# Reading the interface of a minibinder and an AbiEii/AbiGii toxin family protein

The target is a nucleotidyl transferase AbiEii/AbiGii toxin family protein from Rahnella.

Target sequence: MGFALCGLKIPLSSVTETLLLRIQHICGAQGIHYFIAGATAREILLHHVYGRAIGRRTRDIDFAVFVQEWQLFDDLKQALTAAGANTIKGNAHRLVLEDIELDIIPFGGVAEANKIAWPPDREVVMAVDGFEEAFSHTILITMQSGEEIPFCSVPGLALEQPLAFVDEVRATFARLR

Starting binder sequence: MTHKERMKELFKRIFRDEFKAQYGNGVSDAELDAHAERLFDKAVNGGLFTPDEAVPLLIFAVQ

Co-folded model of the target and the binder:
């Protein structure tokens, strides 16, 4: 039993699809498993896959990478820069490629107690609780190229009940702020 | 601790930590946890999702 395969109802921009394919190819060449996450996953799944209207579009690409040691994360960043990405001074997890920010969150063996501390100073700490659980529930989305890209989701998200739950969680966050 | 209880605690921690990361510390841990617990219980005890499914849906929703 595999994940449901879904196509796009509304095409991605050529820049966005090209960057997703580059991420797939580079991660594949490095042997790094990953998934598209955050606002990128929400926009693409809700709007481009399921056809819902959305009010705000993201320009960033958020993805989570499963890495067992920090050298693999550094190797990934080096491969991205070799492909034309630029690092941002003072920011360990973001690069710019084709004028789009790539926001990269490592998880897995680099985490201790579900937190990562960014080398070398390890003064900036980020929680990565739940990323391994999300990784076990990804869905594959077929790009116009035919390539399959993994996204943070649960199979069947387009169904009324999962969407209603997502909407309720987001409304609760908005109300509490 | 049962698997459901472990997943509920994980759900609460993610909800709390992500809210604070986005909006700061103006809401108490107790209030954040109460809302997270209500959402988890409604979804999981109501039979909509397994405990394992609730966590990815939360991640999708808030991150």
């Amino acid at each position: 039993m595999g994940f449901a395969l879904c196509g796009l109802k509304i095409p991605l921009s050529s820049v966005t699809e090209t960057l997703l394919l580059r991420i797939q190819h580079i991660c594949g060449a490095q042997g790094i498993h990953y998934f598209i996450a955050g606002a990128t996953a929400r926009e693409i799944l809700l709007h481009h896959v399921y056809g819902r209207a959305i009010g705000r579009r993201t320009r960033d690409i958020d993805f989570a990478v499963f890495v067992q040691e920090w050298q693999l994360f550094d190797d990934l960043k080096q491969a991205l820069t070799a492909a034309g990405a630029n690092t941002i001074k003072g920011n360990a997890h973001r690069l710019v490629l084709e004028d789009i920010e790539l926001d990269i969150i490592p998880f897995g063996g680099v985490a201790e107690a579900n937190k990562i501390a960014w080398p070398p100073d390890r003064e900036v700490v980020m929680a990565v609780d739940g990323f391994e659980e999300a990784f076990s529930h990804t869905i594959l989305i077929t790009m116009q190229s035919g390539e399959e890209i993994p996204f943070c989701s649960v199979p069947g998200l387009a169904l009324e009940q999962p969407l209603a739950f997502v909407d309720e969680v987001r409304a609760t966050f908005a109300r509490l702020r | 601790m049962t698997h459901k209880e472990r997943m509920k605690e994980l759900f609460k921690r993610i909800f709390r930590d992500e809210f604070k990361a986005q909006y700061g510390n103006g809401v108490s841990d107790a209030e954040l946890d109460a809302h997270a617990e209500r959402l988890f219980d409604k979804a999981v005890n109501g039979g909509l999702f397994t405990p394992d499914e609730a966590v990815p849906l939360l991640i999708f929703a808030v991150q």

Every structure and binding effect described here is a computed prediction, and none has been measured.

## The helical faces around target Phe165 and Phe173

Q: How does the binder respond to Phe11Trp with Asp52Glu?

A: The mutant is a much poorer predicted binder than the starting design, which stays the incumbent. Binder Phe11, in helix 1, rests against target Phe165, while Asp52, in helix 3, only grazes target His137. The mutant cannot be placed reliably on the target, so its contacts are unknown. The larger tryptophan ring may crowd the interface, but either substitution could be responsible.

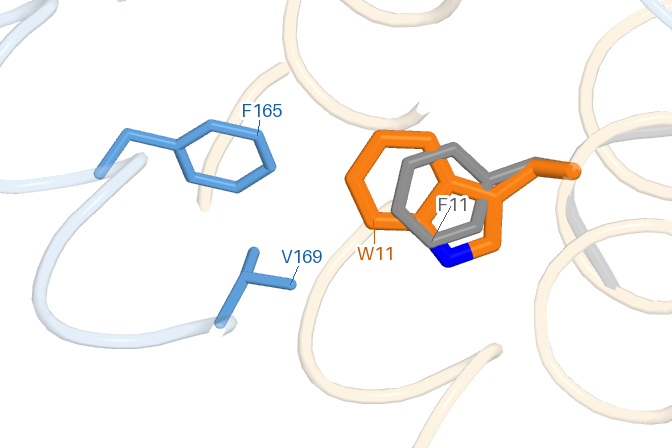
Phe11Trp is overlaid on the earlier design's pose near target Phe165 and Val169, with the old side chain gray, the new one orange and target residues blue. These views use one predicted model apiece and draw its polar contacts as dashes; the text follows the consensus of the predictions, so the two can differ.

Q: What follows from Phe11Asp with Ala61Phe?

A: This pair makes a far poorer predicted binder. In the incumbent, Ala61 of helix 3 sits against target Val166 and Val169 and forms backbone hydrogen bonds with target Arg42 and Arg170. The mutant has no dependable bound arrangement. Phenylalanine may not fit where a methyl group does, and aspartate would put a charge beside target Phe165.

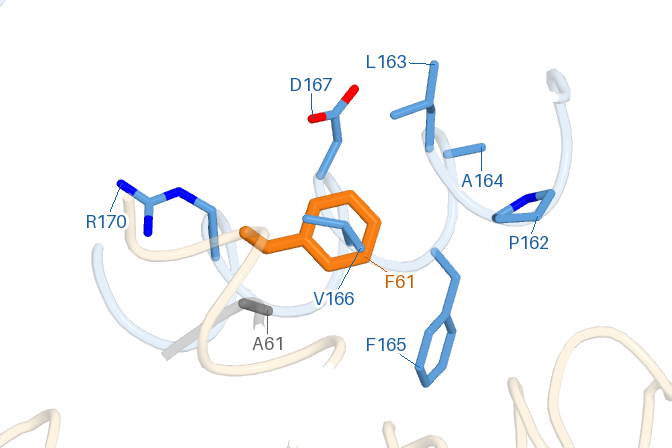
Ala61Phe is overlaid on the earlier design's pose near target Phe165, Val166 and Arg170.

Q: What is the effect of Phe19Met with Leu57Tyr?

A: The result is a much poorer predicted binder. Met19, in helix 1, keeps phenylalanine's partners, target Phe173, Leu176 and Arg177. Tyr57, in helix 3, retains leucine's contacts with target Val154 and Phe165, adds Pro155, Pro162 and Val166, and hydrogen bonds to the Pro155 backbone. Binder Lys42 loses its packing against target Glu168. The contacts do not readily explain so large a drop, and they show that touching more of the target is no guarantee of a better design.

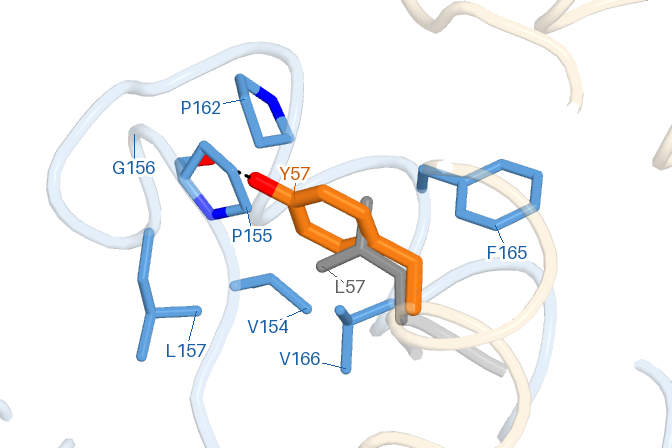
Leu57Tyr is shown with target Val154, Pro155, Pro162, Phe165 and Val166.

Q: How does Phe15Arg with Leu39Lys fare?

A: It is a far poorer predicted binder than the incumbent. Binder Phe15, in helix 1, lies against target Phe173 and Leu176, and Leu39, in helix 2, meets target Glu168, Val169 and Thr172. With both replaced, no trustworthy complex emerges. The likely cost is burying charged groups on a largely nonpolar surface, even with Glu168 close by.

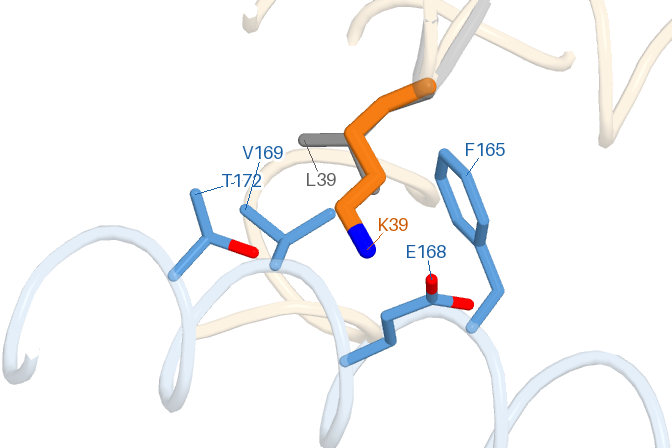
Leu39Lys is overlaid on the earlier design's pose near target Glu168, Val169 and Thr172.

## The binder's C-terminal end and helix 1

Q: What happens with Ala21Gln and Gln63Asn?

A: The mutant is a better predicted binder and becomes the incumbent, so both substitutions carry forward. Position 21, in helix 1, has no consistent target contact as either residue at this stage. At the binder's tip, Gln63 leans on target Phe131, whereas Asn63 hydrogen bonds to the backbone of target Gly38. Binder Tyr23 also gains a hydrogen bond to target Arg177. The shorter amide may be better placed to reach the target loop, though its contribution is not isolated.

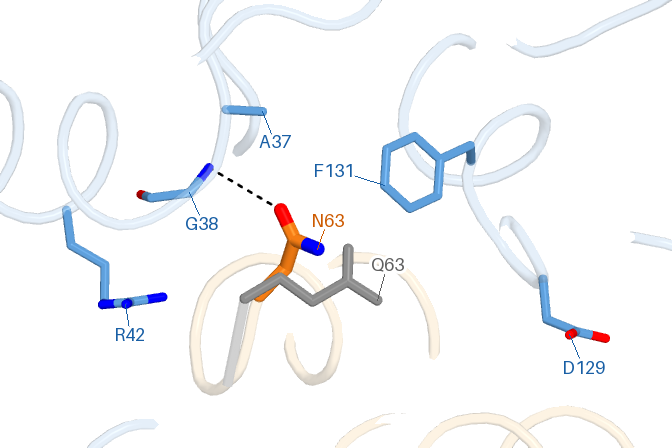
Gln63Asn is shown with target Ala37, Gly38, Arg42 and Phe131.

Q: What does Val62Glu do by itself?

A: It yields a much poorer predicted binder. Val62, at the end of helix 3, contacts the ring of target Phe173, and with glutamate there the binder finds no reliable position. This substitution alone accounts for the loss. A carboxylate is costly to strip of water, which suggests that the site needs a nonpolar side chain despite the nearby target Arg42.

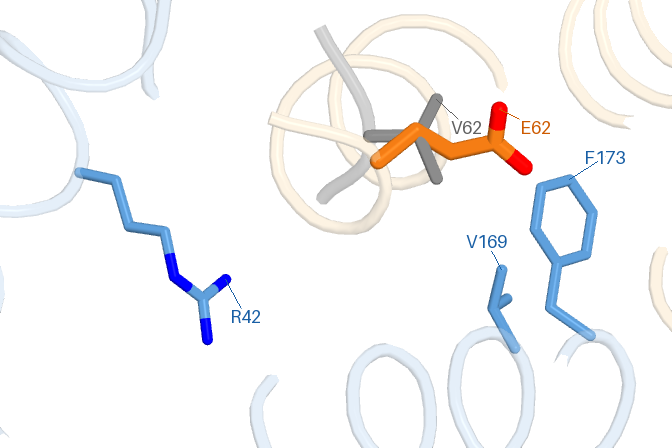
Val62Glu is shown with target Arg42, Val169 and Phe173.

Q: Where does Phe19Gln with Ala61Leu leave the design?

A: The mutant is a far poorer predicted binder, and the incumbent stands. Its bound structure is too uncertain to read. Glutamine removes the ring that covers target Phe173, Leu176 and Arg177, and leucine adds bulk beside target Val166 and Val169. Both larger residues tried at position 61 accompany the loss of a credible complex. That points to a tight space, although each comes with a second substitution.

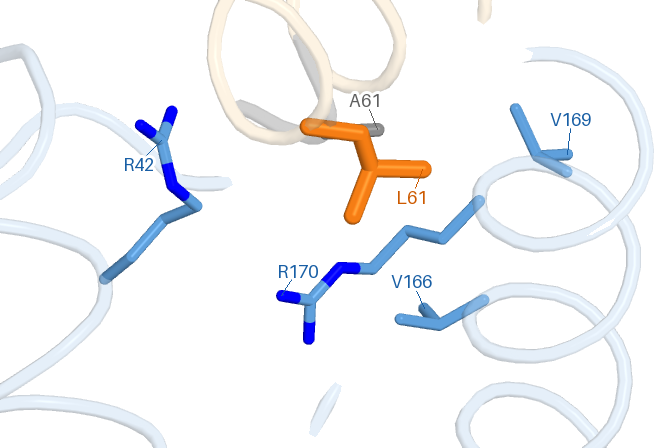
Ala61Leu is shown with target Arg42, Val166, Val169 and Arg170.

## The patch around target Glu133 and His137

Q: What comes of Pro56Ala with Leu57Tyr?

A: A much poorer predicted binder results. Pro56, in helix 3, touches target Ala134, His137 and Val154, and alanine keeps only His137. Tyr57 adds target Ser153 and Pro155 to leucine's partners. Among other shifts, binder Tyr23 loses its hydrogen bond to target Arg177, and Lys42 again loses its packing against target Glu168. Alanine may underfill its site while tyrosine disturbs the seating of the helix.

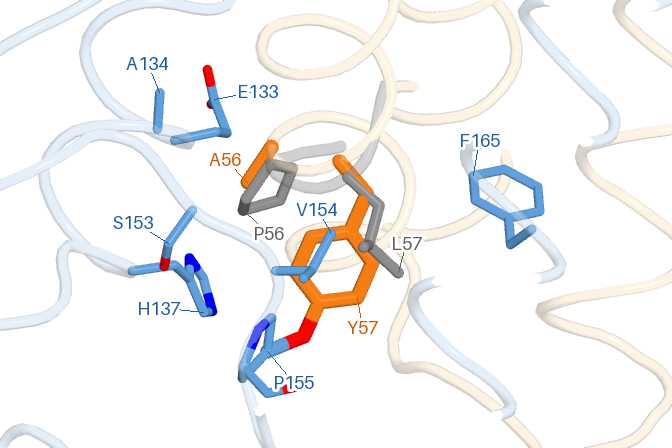
Pro56Ala and Leu57Tyr are shown with target Ala134, His137, Ser153, Val154, Pro155 and Phe165.

Q: How do Met7Ala and Asp52Ser affect the binder?

A: Together they make it a far poorer predicted binder. Met7, in helix 1, only brushes target Glu133, and Asp52 is just as marginal at target His137, yet the mutant has no convincing placement. Such light contacts do not explain the result. One possibility is that these residues support the binder's own fold.

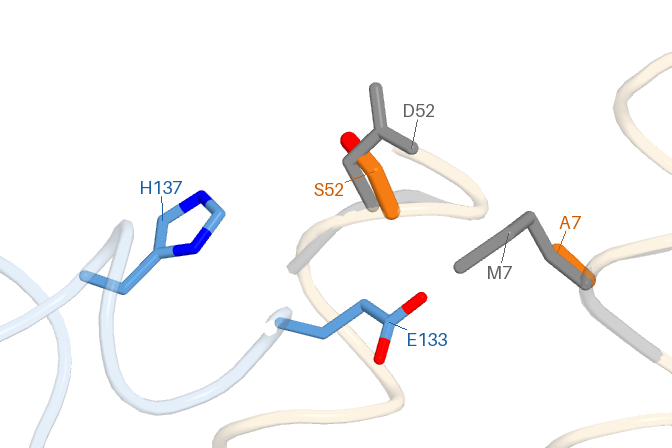
Met7Ala and Asp52Ser are overlaid on the earlier design's pose near target Glu133 and His137.

## Helix 2 and the surface around target Glu168

Q: What is the outcome of Glu18Asp with Ala43Arg?

A: This mutant is a much poorer predicted binder. Asp18, in helix 1, stays against target Phe173, as glutamate does. Arg43, in helix 2, keeps alanine's contact with target Phe165 and adds a salt bridge to target Glu168, but binder Lys42 stops packing against that glutamate and Leu10 leaves target Glu133. Arginine may compete with its neighbor, and aspartate tends to weaken helices, so the blame cannot be assigned.

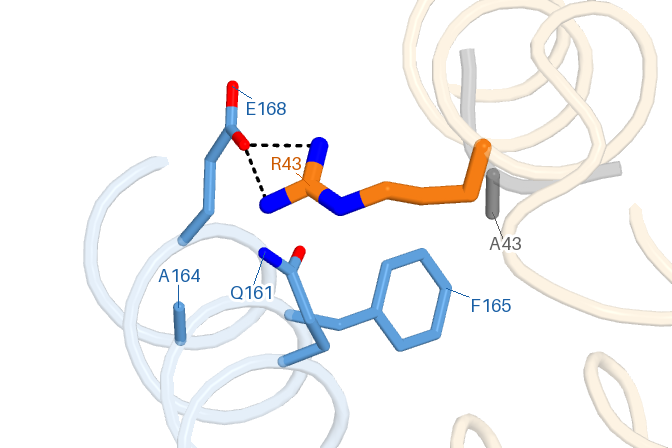
Ala43Arg is shown with target Gln161, Phe165 and Glu168.

Q: How does Leu39Asn perform on its own?

A: The single substitution gives a far poorer predicted binder. Leucine spans target Glu168, Val169 and Thr172, whereas asparagine reaches only Val169. Binder Phe15 picks up Thr172, and Tyr23 loses target Phe173. Position 39 appears to need a sizeable nonpolar side chain, a reading that also fits the mutant containing Leu39Lys.

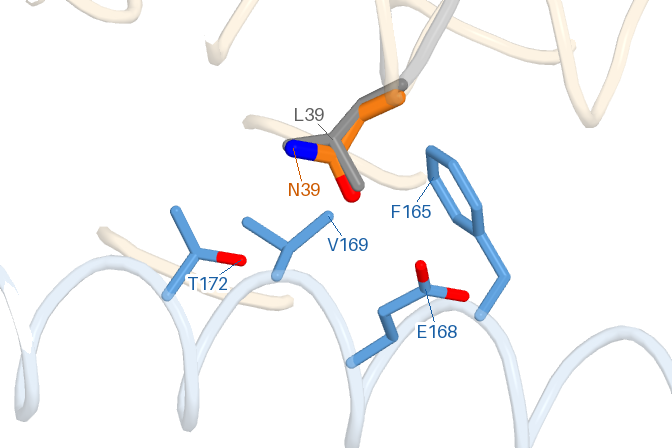
Leu39Asn is shown with target Phe165, Glu168, Val169 and Thr172.

## Helix 3 and the edges of the interface

Q: What does Leu57Tyr do alongside Phe60Leu?

A: The pair makes a poorer predicted binder. Binder Phe60 occupies a pocket formed by target Ala41, Arg42, Leu45, Leu46, Cys152, Leu157 and Val166. Leucine keeps the backbone hydrogen bond to Arg42 but no longer reaches Leu46 or Leu157, probably leaving space unfilled. Tyr57 hydrogen bonds to target Ser153 and the Val154 backbone. Every mutant with Tyr57 so far falls behind and loses the packing of binder Lys42 against target Glu168, although the tyrosine is never tested alone.

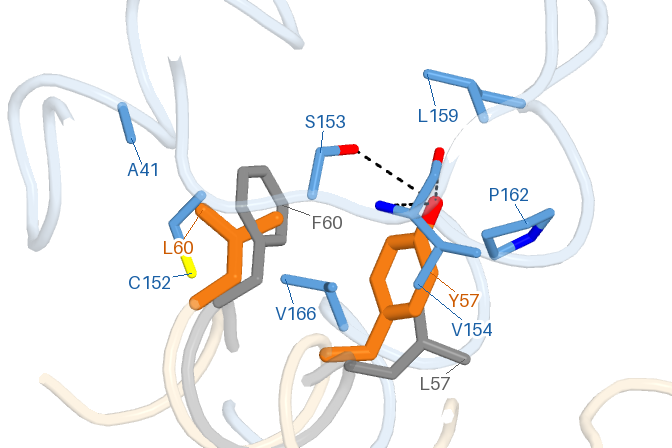
Leu57Tyr and Phe60Leu are shown with target Ala41, Cys152, Ser153, Val154, Pro162 and Val166.

Q: How does the design fare with Met7Lys and Pro56Val?

A: It is a better predicted binder, and both substitutions pass into the new incumbent. Lys7, like methionine, only skims target Glu133, though its charge complements that residue. Val56 keeps target His137 and Val154 and gives up Ala134. Binder Leu39 gains target Phe165 and Leu57 gains target Pro162, while some contacts lapse, including the Tyr23 hydrogen bond. Valine offers more nonpolar bulk than the alanine tried earlier and may let helix 3 settle better than proline does, but lysine could equally deserve the credit.

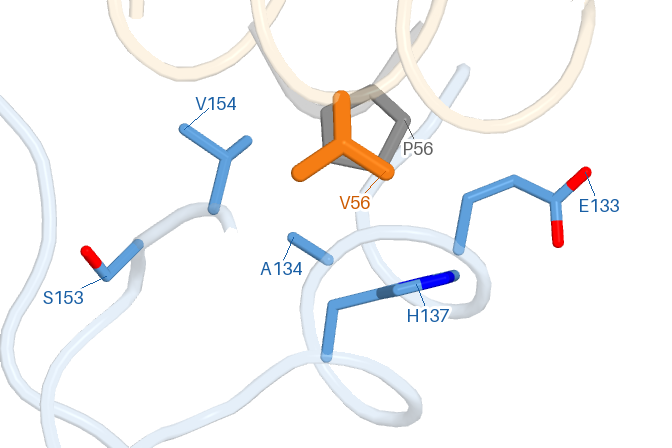
Pro56Val is shown with target Glu133, Ala134, His137 and Val154.

Q: What is the effect of Glu18Gln alone?

A: The mutant is a better predicted binder and takes over as the incumbent. Both side chains lie against target Phe173, and the only added contact is between binder Val56 and target Glu133. Glutamine keeps the length and drops the charge, which plausibly suits an aromatic neighbor. The earlier Glu18Asp, which is shorter and still charged, is consistent with this view.

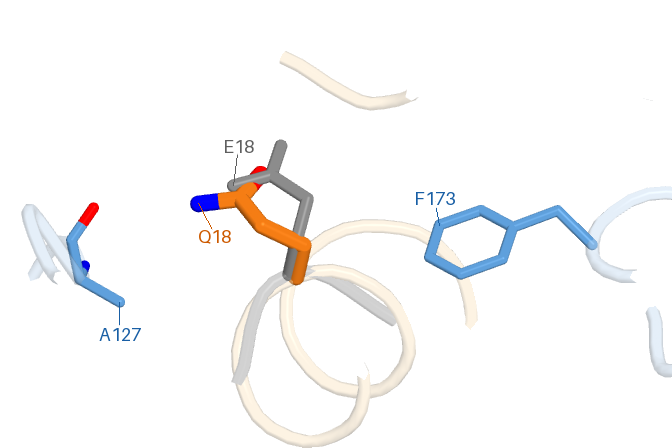
Glu18Gln is shown with target Ala127 and Phe173.

Q: What results from Asn25Asp with Ile59Val?

A: This is a poorer predicted binder than the incumbent. Position 25, in a binder loop, makes no lasting target contact in either form. Val59, in helix 3, touches target Gly130 and Ala134 just as isoleucine does, but binder Leu57 loses target Pro162. The smaller side chain may loosen the fit, though an effect of the added charge cannot be excluded.

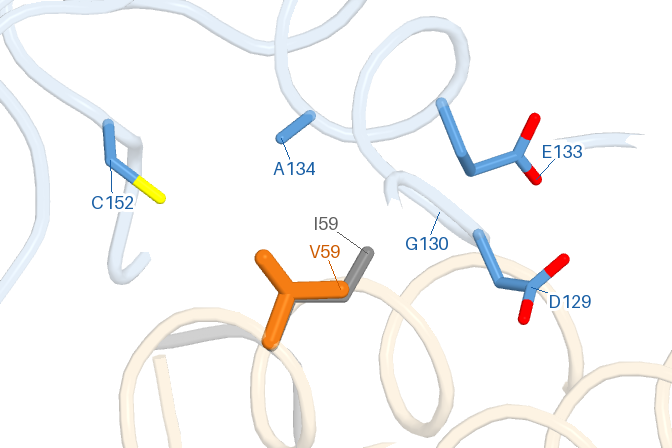
Ile59Val is shown with target Gly130, Glu133 and Ala134.

Q: What happens with Lys42Ala and Phe60Trp?

A: The mutant is a much poorer predicted binder and is not kept. Binder Lys42, in helix 2, lies along target Glu168 and forms a salt bridge with it, and alanine does neither. Trp60 gains a hydrogen bond to the backbone of target Cys152 but loses target Ala41 and Leu45. Binder Ala61 also loses its backbone hydrogen bond to target Arg42. The lost charge pair and an ill-fitting ring may both contribute.

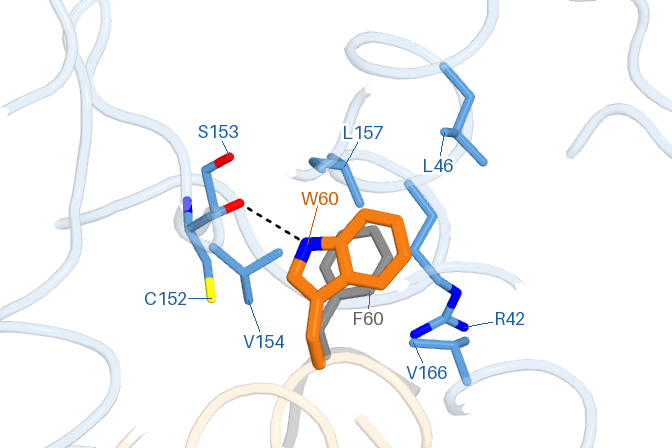
Phe60Trp is shown with target Arg42, Leu46, Cys152, Leu157 and Val166.

## The whole interface

The best design overall carries Met7Lys, Glu18Gln, Ala21Gln, Pro56Val and Gln63Asn, and it is a far better predicted binder than the start. Its confidently modelled complex includes contacts not evident when the substitutions first appear. Binder Lys7 forms a salt bridge with target Glu133, and Gln21 touches target Met126 and hydrogen bonds to the Ala127 backbone.

Final binder sequence: MTHKERKKELFKRIFRDQFKQQYGNGVSDAELDAHAERLFDKAVNGGLFTPDEAVVLLIFAVN

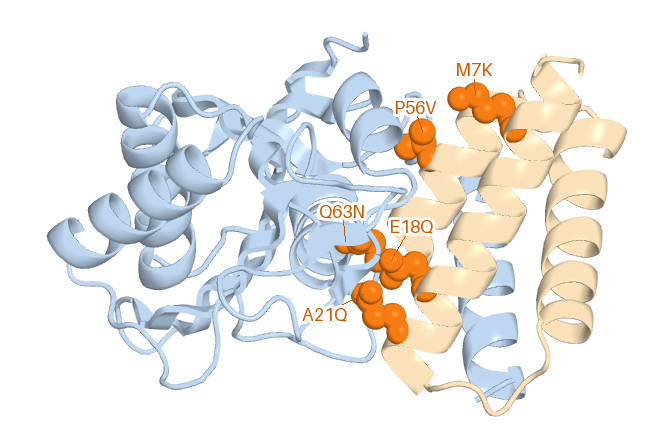
The whole final complex is shown with the target pale blue, the binder pale orange and the side chains that differ from the start as orange spheres.

The predictions favor a nonpolar core over target Phe165, Val169, Phe173 and Leu176, supplied by binder Phe11, Phe15, Phe19, Leu39 and Val62. Single substitutions support Leu39 and Val62 most directly. Paired substitutions suggest keeping phenylalanine in the pocket at position 60, alanine at 61, leucine at 57 and isoleucine at 59, with valine suiting position 56.

At the rim, the favored design has neutral glutamine at 18, asparagine at 63 reaching the target backbone, and lysines at 7 and 42 facing target Glu133 and Glu168. The predictions argue against putting charged or polar residues in the core, enlarging positions 57 and 61, or trading a close fit for an extra hydrogen bond or salt bridge.